Student: How does a binder grip a surface where small hydroxyl groups and charged side chains sit among patches of hydrocarbon? That is the problem at this site on an HTH arsR-type domain-containing protein.

The target sequence: MTSESVAEPMRDQIIDSDLLDMSVLVLKTLSDPARLQILWALCHEDRTLSELAQQVGVTPSTVSQLLTRLRTAGVLQARKSGRHMIYSMRDERAREFIRQTLEFARYRMEQQAEGEAS

The starting minibinder, 71 residues long: NKLKLILEKLEEFLMRVEIMLSYYNFEVEKLEEHGHGHDHDHEHAKILAITIAGINEAKEDFIKSVIAILQ

Folding the sequences together gives this model.
Amino acid sequence: MTSESVAEPMRDQIIDSDLLDMSVLVLKTLSDPARLQILWALCHEDRTLSELAQQVGVTPSTVSQLLTRLRTAGVLQARKSGRHMIYSMRDERAREFIRQTLEFARYRMEQQAEGEAS
Amino acid sequence: NKLKLILEKLEEFLMRVEIMLSYYNFEVEKLEEHGHGHDHDHEHAKILAITIAGINEAKEDFIKSVIAILQ
């Protein structure tokens, strides 16, 4: 019988299966251009479904599907304003995650442009 | 558990319906505030058609999901 205390450093290096599954789900949820555009818009200002559809250039039905996926994933939230809904990033942690994702992508683009110009 | 997966898809469907009804309410309210013009009935019909299309798409996606789970 192996001691669990001996395995603790290896546990920090191995992602718990529940956390791994949630991490993959979050990444899969973000792996869509329209979803990223919606999230980026929400990083700047809270918006209605109609505003998001117009800004991203997709149908209201498509936005409804995307918002449902993002709400379920815990990345954004909705609140009522009268008889309609306003959408926002769930918290500053979600907003920072999107910002850093795009910053990393921009960094990678700059690296590739430099290599090609060399 | 297949029942749990189906219930999750039902929750997704209901959330999409809620969102489309919110869209409908917002657009109708906006139309009533700014719609002193002549094509109120046509604009309302467009909003309704978009709403119904969105609900039908959510229904179709739910049915497909249930079929896939039961295979």

Tutor: It has to cover the greasy patches while finding partners for the polar groups it takes away from water. Every structure and outcome here comes from prediction, and no binding has been measured.

Student: What comes of phenylalanine in place of the binder's Glu18, with glutamine in place of Met20?

Tutor: Both sit on the first helix, which makes most of the interface. Glu18 forms a salt bridge with target Arg71, and Met20 rests on target Pro60 and Ser64. Predicted binding is far weaker, and no reliable arrangement of the complex emerges. Losing either the charge pair or the nonpolar cover could be responsible.

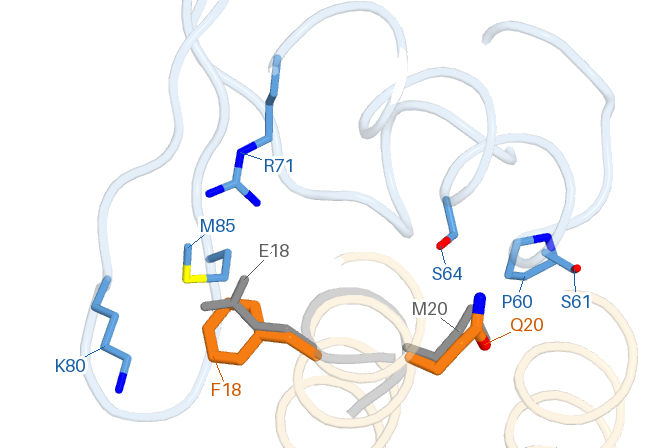
Phenylalanine for Glu18 and glutamine for Met20, overlaid on the earlier pose, with old side chains gray, new ones orange and target residues, including Pro60, Ser64 and Arg71, blue. Here and below, any dashes link polar atoms that lie close in one sampled model; the text counts only contacts that most of the models share.

Student: And valine in place of Ile19, with leucine in place of Glu57?

Tutor: Ile19 lies against the target's Leu49, Ser64, Leu67 and Tyr87, while Glu57, on the second helix, hydrogen-bonds to target Ser61. The pair is expected to hurt, and the binder's placement becomes uncertain. Valine is shorter and leucine cannot make that bond, but their effects cannot be separated.

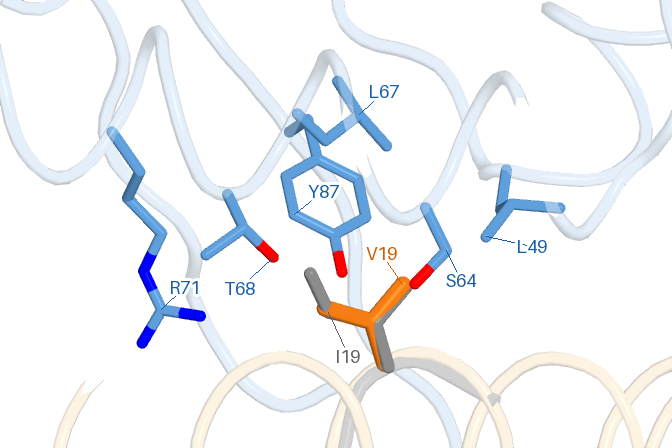
Valine for Ile19, near target Leu49, Ser64, Leu67 and Tyr87.

Student: What about alanine in place of Ile19, alone?

Tutor: It trims the side chain touching those same four target residues. Predicted affinity falls sharply against the starting design, leaving no trustworthy pose to inspect. This version of the interface seems to depend on the isoleucine.

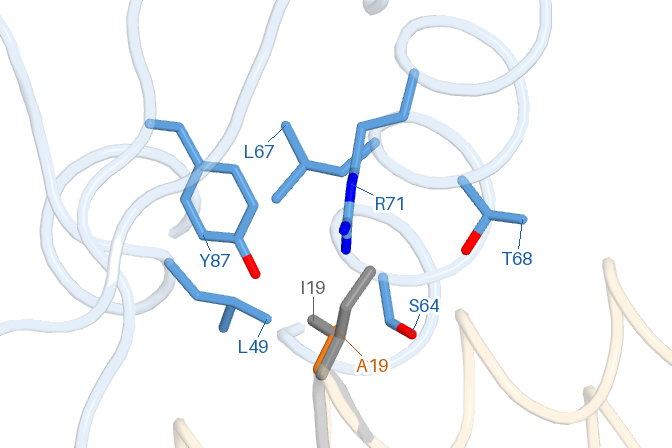
Alanine for Ile19, overlaid on the earlier pose beside target Leu49, Ser64, Leu67 and Tyr87.

Student: Leucine in place of Glu27?

Tutor: Glu27, farther along the first helix, hydrogen-bonds to target Ser50. The mutation is predicted to destabilize the complex greatly. The new contacts are uncertain, but leucine offers a hydroxyl no partner, which may be the cost.

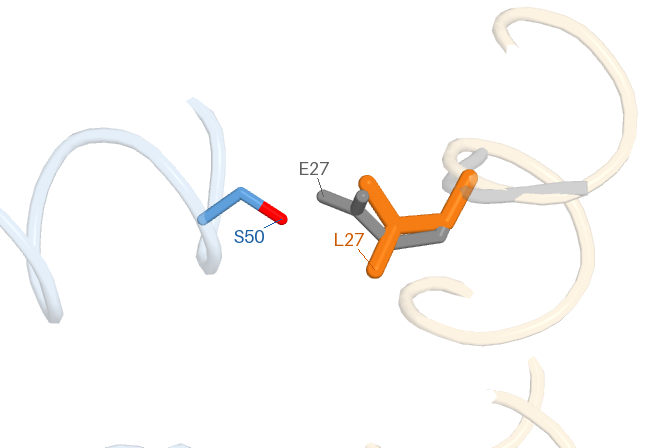
Leucine for Glu27, beside target Ser50.

Student: How does arginine in place of Asn25 fare?

Tutor: Asn25 leans on Arg83 in a target loop, hydrogen-bonding to its backbone and side chain. Predicted binding is about the same, so the starting design remains the running best. Arginine keeps only the backbone bond, suggesting that the other contacts add little.

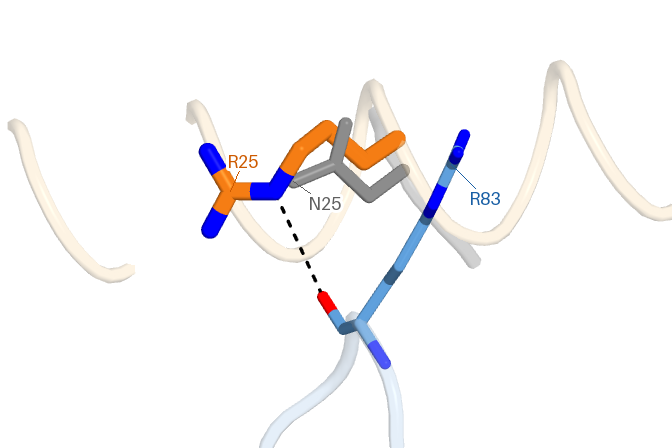
Arginine for Asn25, beside target Arg83.

Student: What about lysine in place of Leu14, with glutamine in place of Asp61?

Tutor: Binder Leu14 has no consistent target contact, and binder Asp61, on the second helix, only grazes target Gln65. Predicted affinity rises, and both mutations enter the running best. Neither new residue steadily touches the target, but binder Arg16 leaves target Thr68 and gains hydrogen bonds to target Ser61 and Ser64. The benefit may be indirect, and neither mutation can be credited alone.

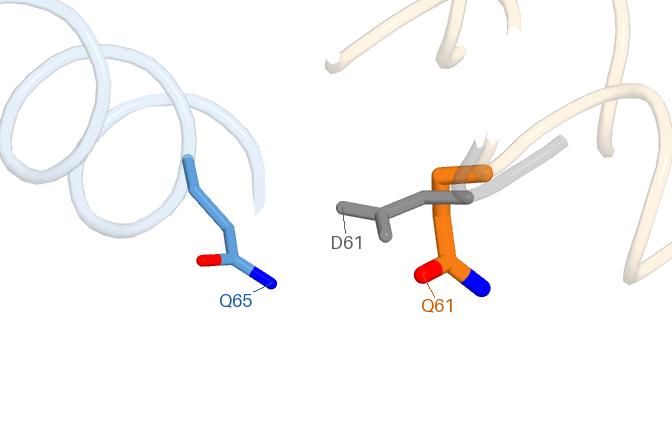
Glutamine for binder Asp61, near target Gln65.

Student: And glutamate in place of Phe26?

Tutor: In the running best, that first-helix ring covers the target's Thr48, Ser50 and His84. The mutation is predicted to stabilize the complex and is carried forward. Glutamate keeps those neighbours and adds hydrogen bonds to both hydroxyls and the Ser50 backbone. This polar patch probably suits a carboxylate better than a ring that merely covers it.

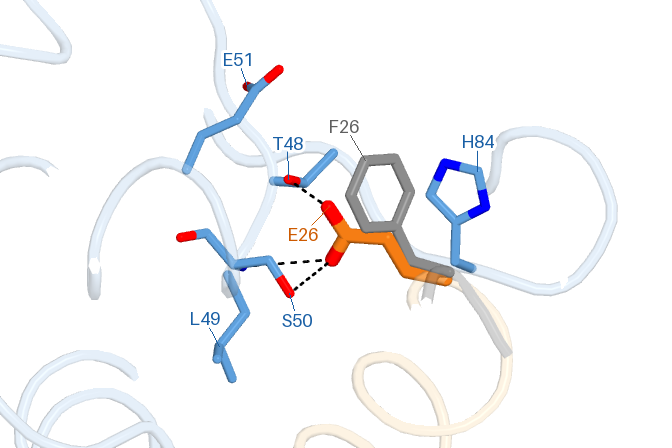
Glutamate for Phe26, among target Thr48, Ser50 and His84.

Student: Arginine in place of Met20, together with leucine in place of Glu26?

Tutor: Met20 touches target Pro60 and Ser64, and Glu26 makes the bonds just described. This trial is expected to hurt badly, with no dependable docking. Leucine cannot keep those bonds and arginine brings charge toward a proline ring, so either could contribute.

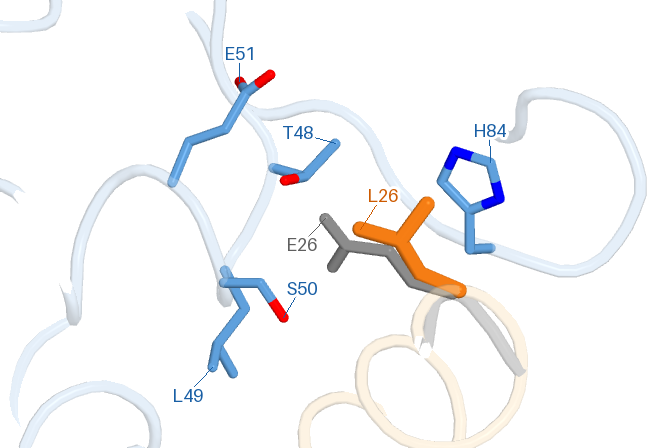
Leucine for Glu26, overlaid on the earlier pose near target Thr48, Ser50 and His84.

Student: What does tyrosine in place of Arg16 do?

Tutor: Arg16 hydrogen-bonds to target Ser61 and Ser64 and lies along target Gln65. Predicted binding is weaker. Tyrosine preserves the packing and the Ser61 bonds but loses the bond to Ser64. Arginine's several donors may be better at bridging two serines.

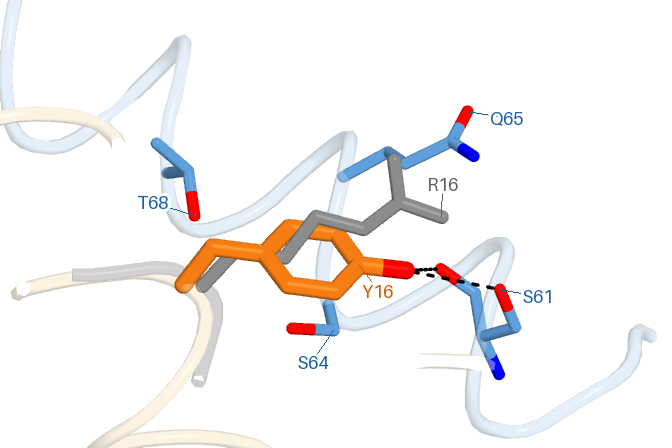
Tyrosine for Arg16, near target Ser61, Ser64 and Gln65.

Student: Threonine in place of Ser22, with isoleucine in place of Glu57?

Tutor: Ser22 nestles against His84 and Met85 on a target strand, bonding to the Met85 backbone, while Glu57 bonds to target Ser61. Predicted affinity falls steeply. Neither replacement keeps its hydrogen bond, and binder Arg16 also loses its bonds to Ser61. The branched side chains may fit poorly, though the blame cannot be divided.

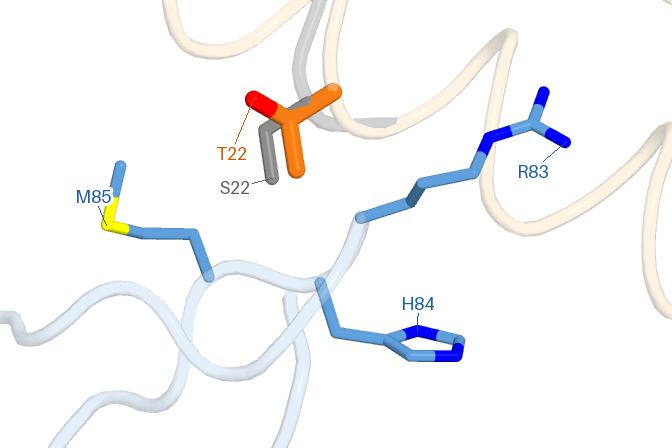
Threonine for Ser22, beside target Arg83, His84 and Met85.

Student: How about histidine in place of Met20?

Tutor: Methionine covers target Pro60 and Ser64. The change is expected to hurt. Histidine touches target Ser61 and hydrogen-bonds to Ser64 but leaves Pro60, and binder Arg16 loses its bond to the Ser61 backbone. The new bond apparently does not repay the lost contacts.

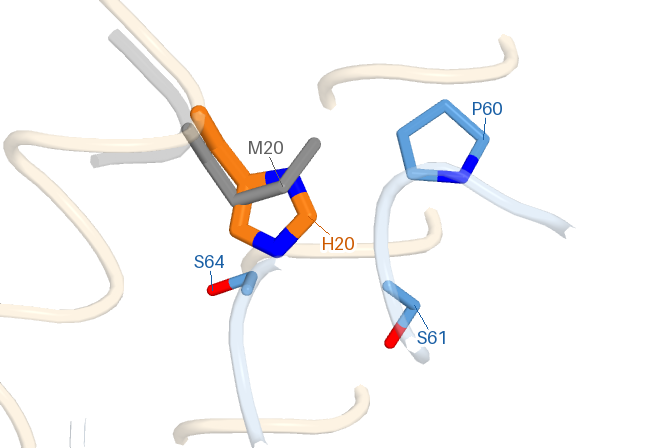
Histidine for Met20, near target Pro60, Ser61 and Ser64.

Student: And aspartate in place of Glu26?

Tutor: Glu26 bonds to target Thr48 and Ser50 and touches His84. Predicted affinity falls. Aspartate contacts only His84, with a hydrogen bond, and binder Asn25 loses its bonds to target Arg83. The charge is the same but the chain is one carbon shorter, so reach probably matters.

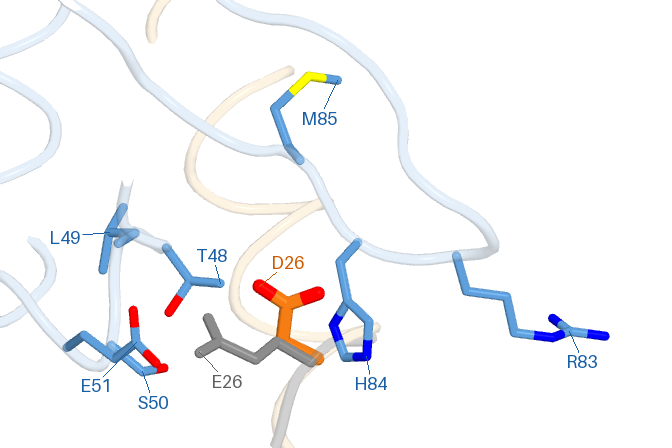
Aspartate for Glu26, with target Thr48, Ser50, Arg83 and His84.

Student: Glutamine in place of Glu27?

Tutor: Glu27's partner is target Ser50. The mutation is predicted to destabilize the complex, even though glutamine keeps that hydrogen bond. Nearby, binder Asn25 loses a bond to target Arg83, and binder Glu26 sits less closely on Ser50. Taken with the leucine trial, this suggests that a charged acceptor serves best.

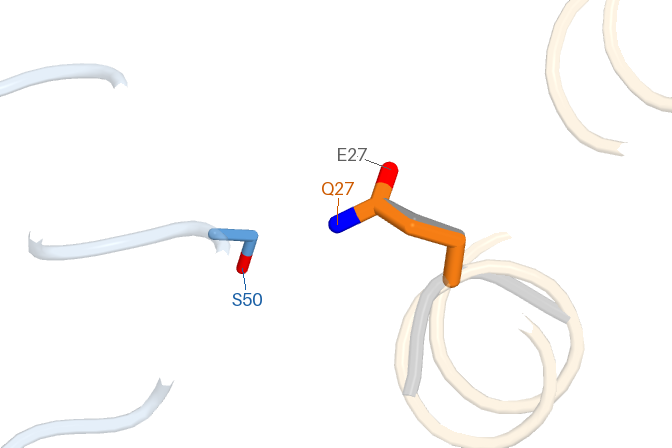
Glutamine for Glu27, beside target Ser50.

Student: What happens with tyrosine in place of Asn25?

Tutor: Asn25 still touches target Arg83 and bonds to it. Predicted affinity is essentially unchanged, and the running best stays. Tyrosine rests on Arg83 without hydrogen bonds, and binder Glu29 loses its bond to target His84. As with arginine, the position appears tolerant.

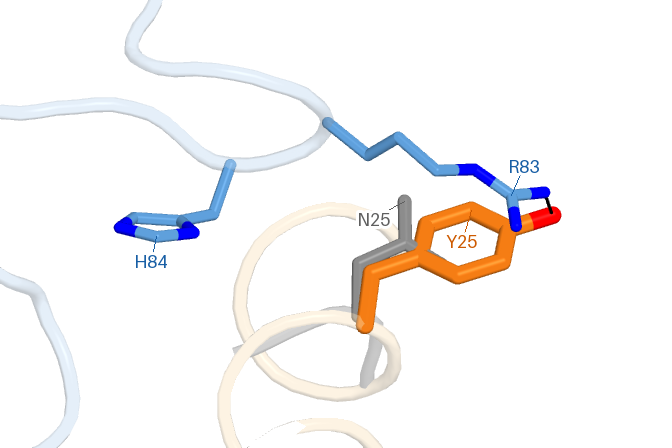
Tyrosine for Asn25, near target Arg83 and His84.

Student: Leucine in place of Gly54?

Tutor: Gly54, on the second helix, just brushes target Ser61. Predicted binding is much weaker. Leucine presses on Ser61, while binder Arg16 loses its bonds to that serine and binder Met20 leaves target Pro60. The added bulk probably crowds out useful contacts.

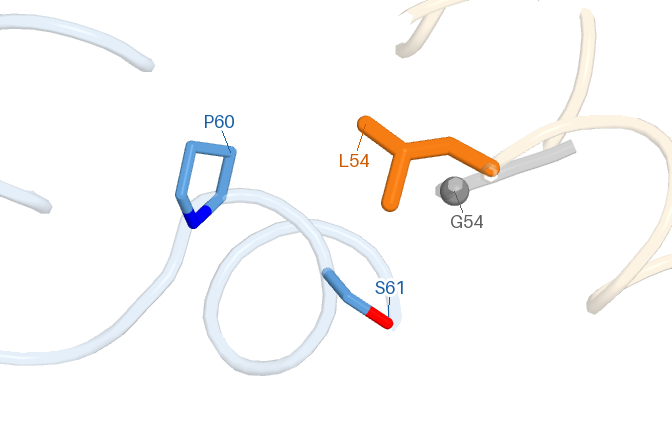
Leucine for Gly54, beside target Pro60 and Ser61.

Student: And histidine in place of Arg16?

Tutor: Arg16 links target Ser61 and Ser64. This replacement is expected to hurt. Histidine bonds to Ser64 and still touches target Gln65, but misses Ser61. It holds just one serine, as tyrosine does, which supports the bridging explanation.

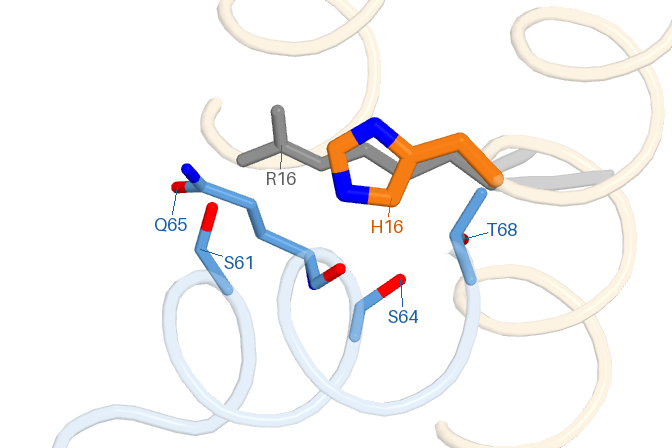
Histidine for Arg16, near target Ser61, Ser64 and Gln65.

Student: What about histidine in place of Tyr23?

Tutor: Tyr23, on the first helix, spreads over the target's Leu49, Ser50 and Pro60. Predicted affinity falls. Histidine retains those neighbours and adds a bond to Ser50, while binder Asn25 loses one to target Arg83. These contacts do not readily explain the result.

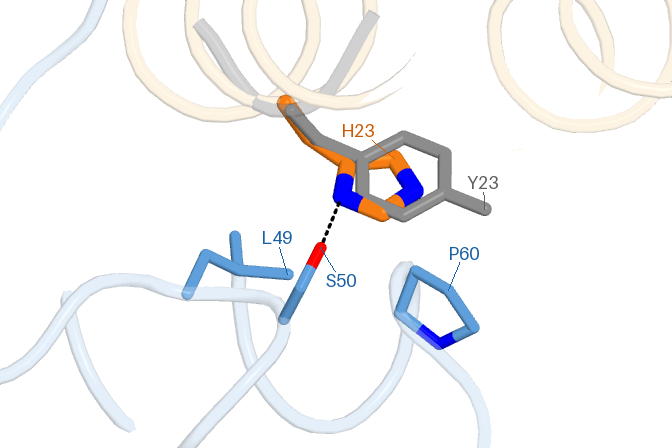
Histidine for Tyr23, among target Leu49, Ser50 and Pro60.

Student: Arginine in place of Glu26, with valine in place of the binder's Ile50?

Tutor: Glu26 bonds to target Thr48 and Ser50, and Ile50 reaches target Pro60 from the second helix. The pair is predicted to destabilize the complex severely, and the binder finds no convincing position. Exchanging an acceptor for a positive donor is a plausible cause, but the smaller valine may contribute.

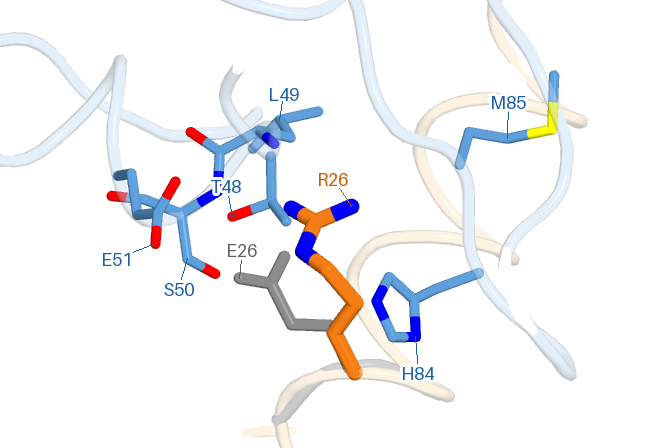
Arginine for Glu26, overlaid on the earlier pose near target Thr48, Ser50 and Glu51.

Student: What does alanine in place of Ile19 do in the present running best?

Tutor: Here Ile19 touches the target's Leu49, Ser64, Leu67, Thr68 and Tyr87. Predicted binding is stronger, and the mutation is kept. Alanine touches only Ser64. Binder Arg16 shifts its packing from Ser64 to Thr68, while binder Glu26 loses its bond to the target's Ser50 backbone and nears the like charge of target Glu51.

Those contacts do not explain the gain. The same mutation is expected to hurt the starting design badly, so the changes at binder positions 14, 26 and 61 seem to alter what position 19 needs, perhaps by anchoring the helix on either side of it.

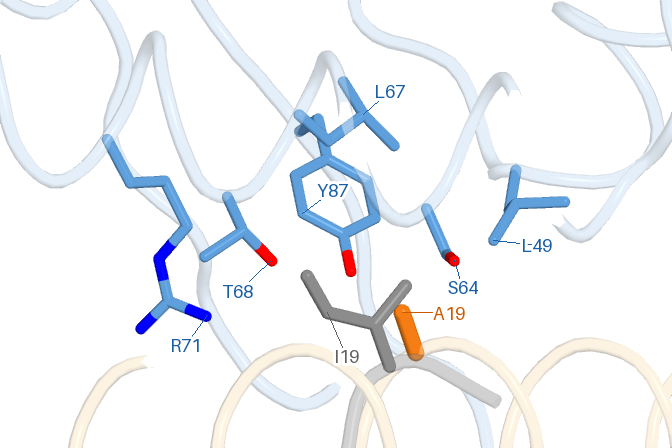
Alanine for Ile19, with target Leu49, Ser64, Leu67, Thr68 and Tyr87.

Student: Which design is best overall?

Tutor: The one carrying Lys14, Ala19, Glu26 and Gln61. Its predicted binding is far stronger than the starting design's, and its interface is modelled with confidence.

Its sequence: NKLKLILEKLEEFKMRVEAMLSYYNEEVEKLEEHGHGHDHDHEHAKILAITIAGINEAKEQFIKSVIAILQ

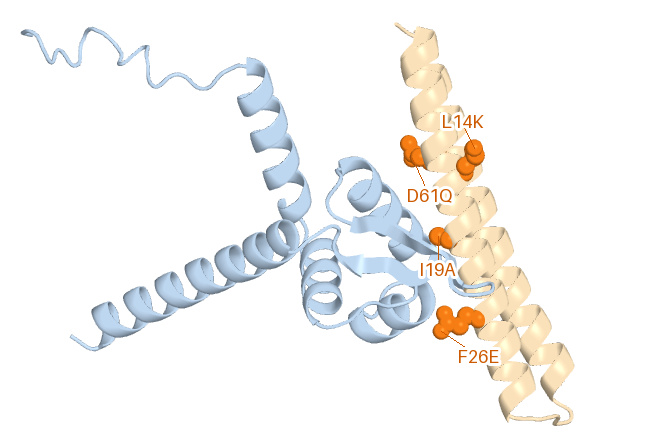
The final complex, with the target pale blue, the binder pale orange and side chains that differ from the start as orange spheres.

Student: So what does this target want from a binder?

Tutor: The predictions favor long polar side chains that reach its hydroxyls: arginine at binder position 16 for target Ser61 and Ser64, and glutamates at 26 and 27 for target Thr48 and Ser50. They also favor binder Met20 and Tyr23 over histidine around target Pro60. The binder's Glu18, Ser22, Ile50 and Glu57 meet the target's Arg71, Met85, Pro60 and Ser61 respectively and look worth keeping, though that evidence comes only from paired mutations.

They argue against bulk at binder position 54, a shorter acid at 26 and a neutral residue at 27, while position 25 accepts varied side chains. At position 19 they favor alanine only with the other retained mutations present, so a rejected mutation can deserve another trial once its surroundings change.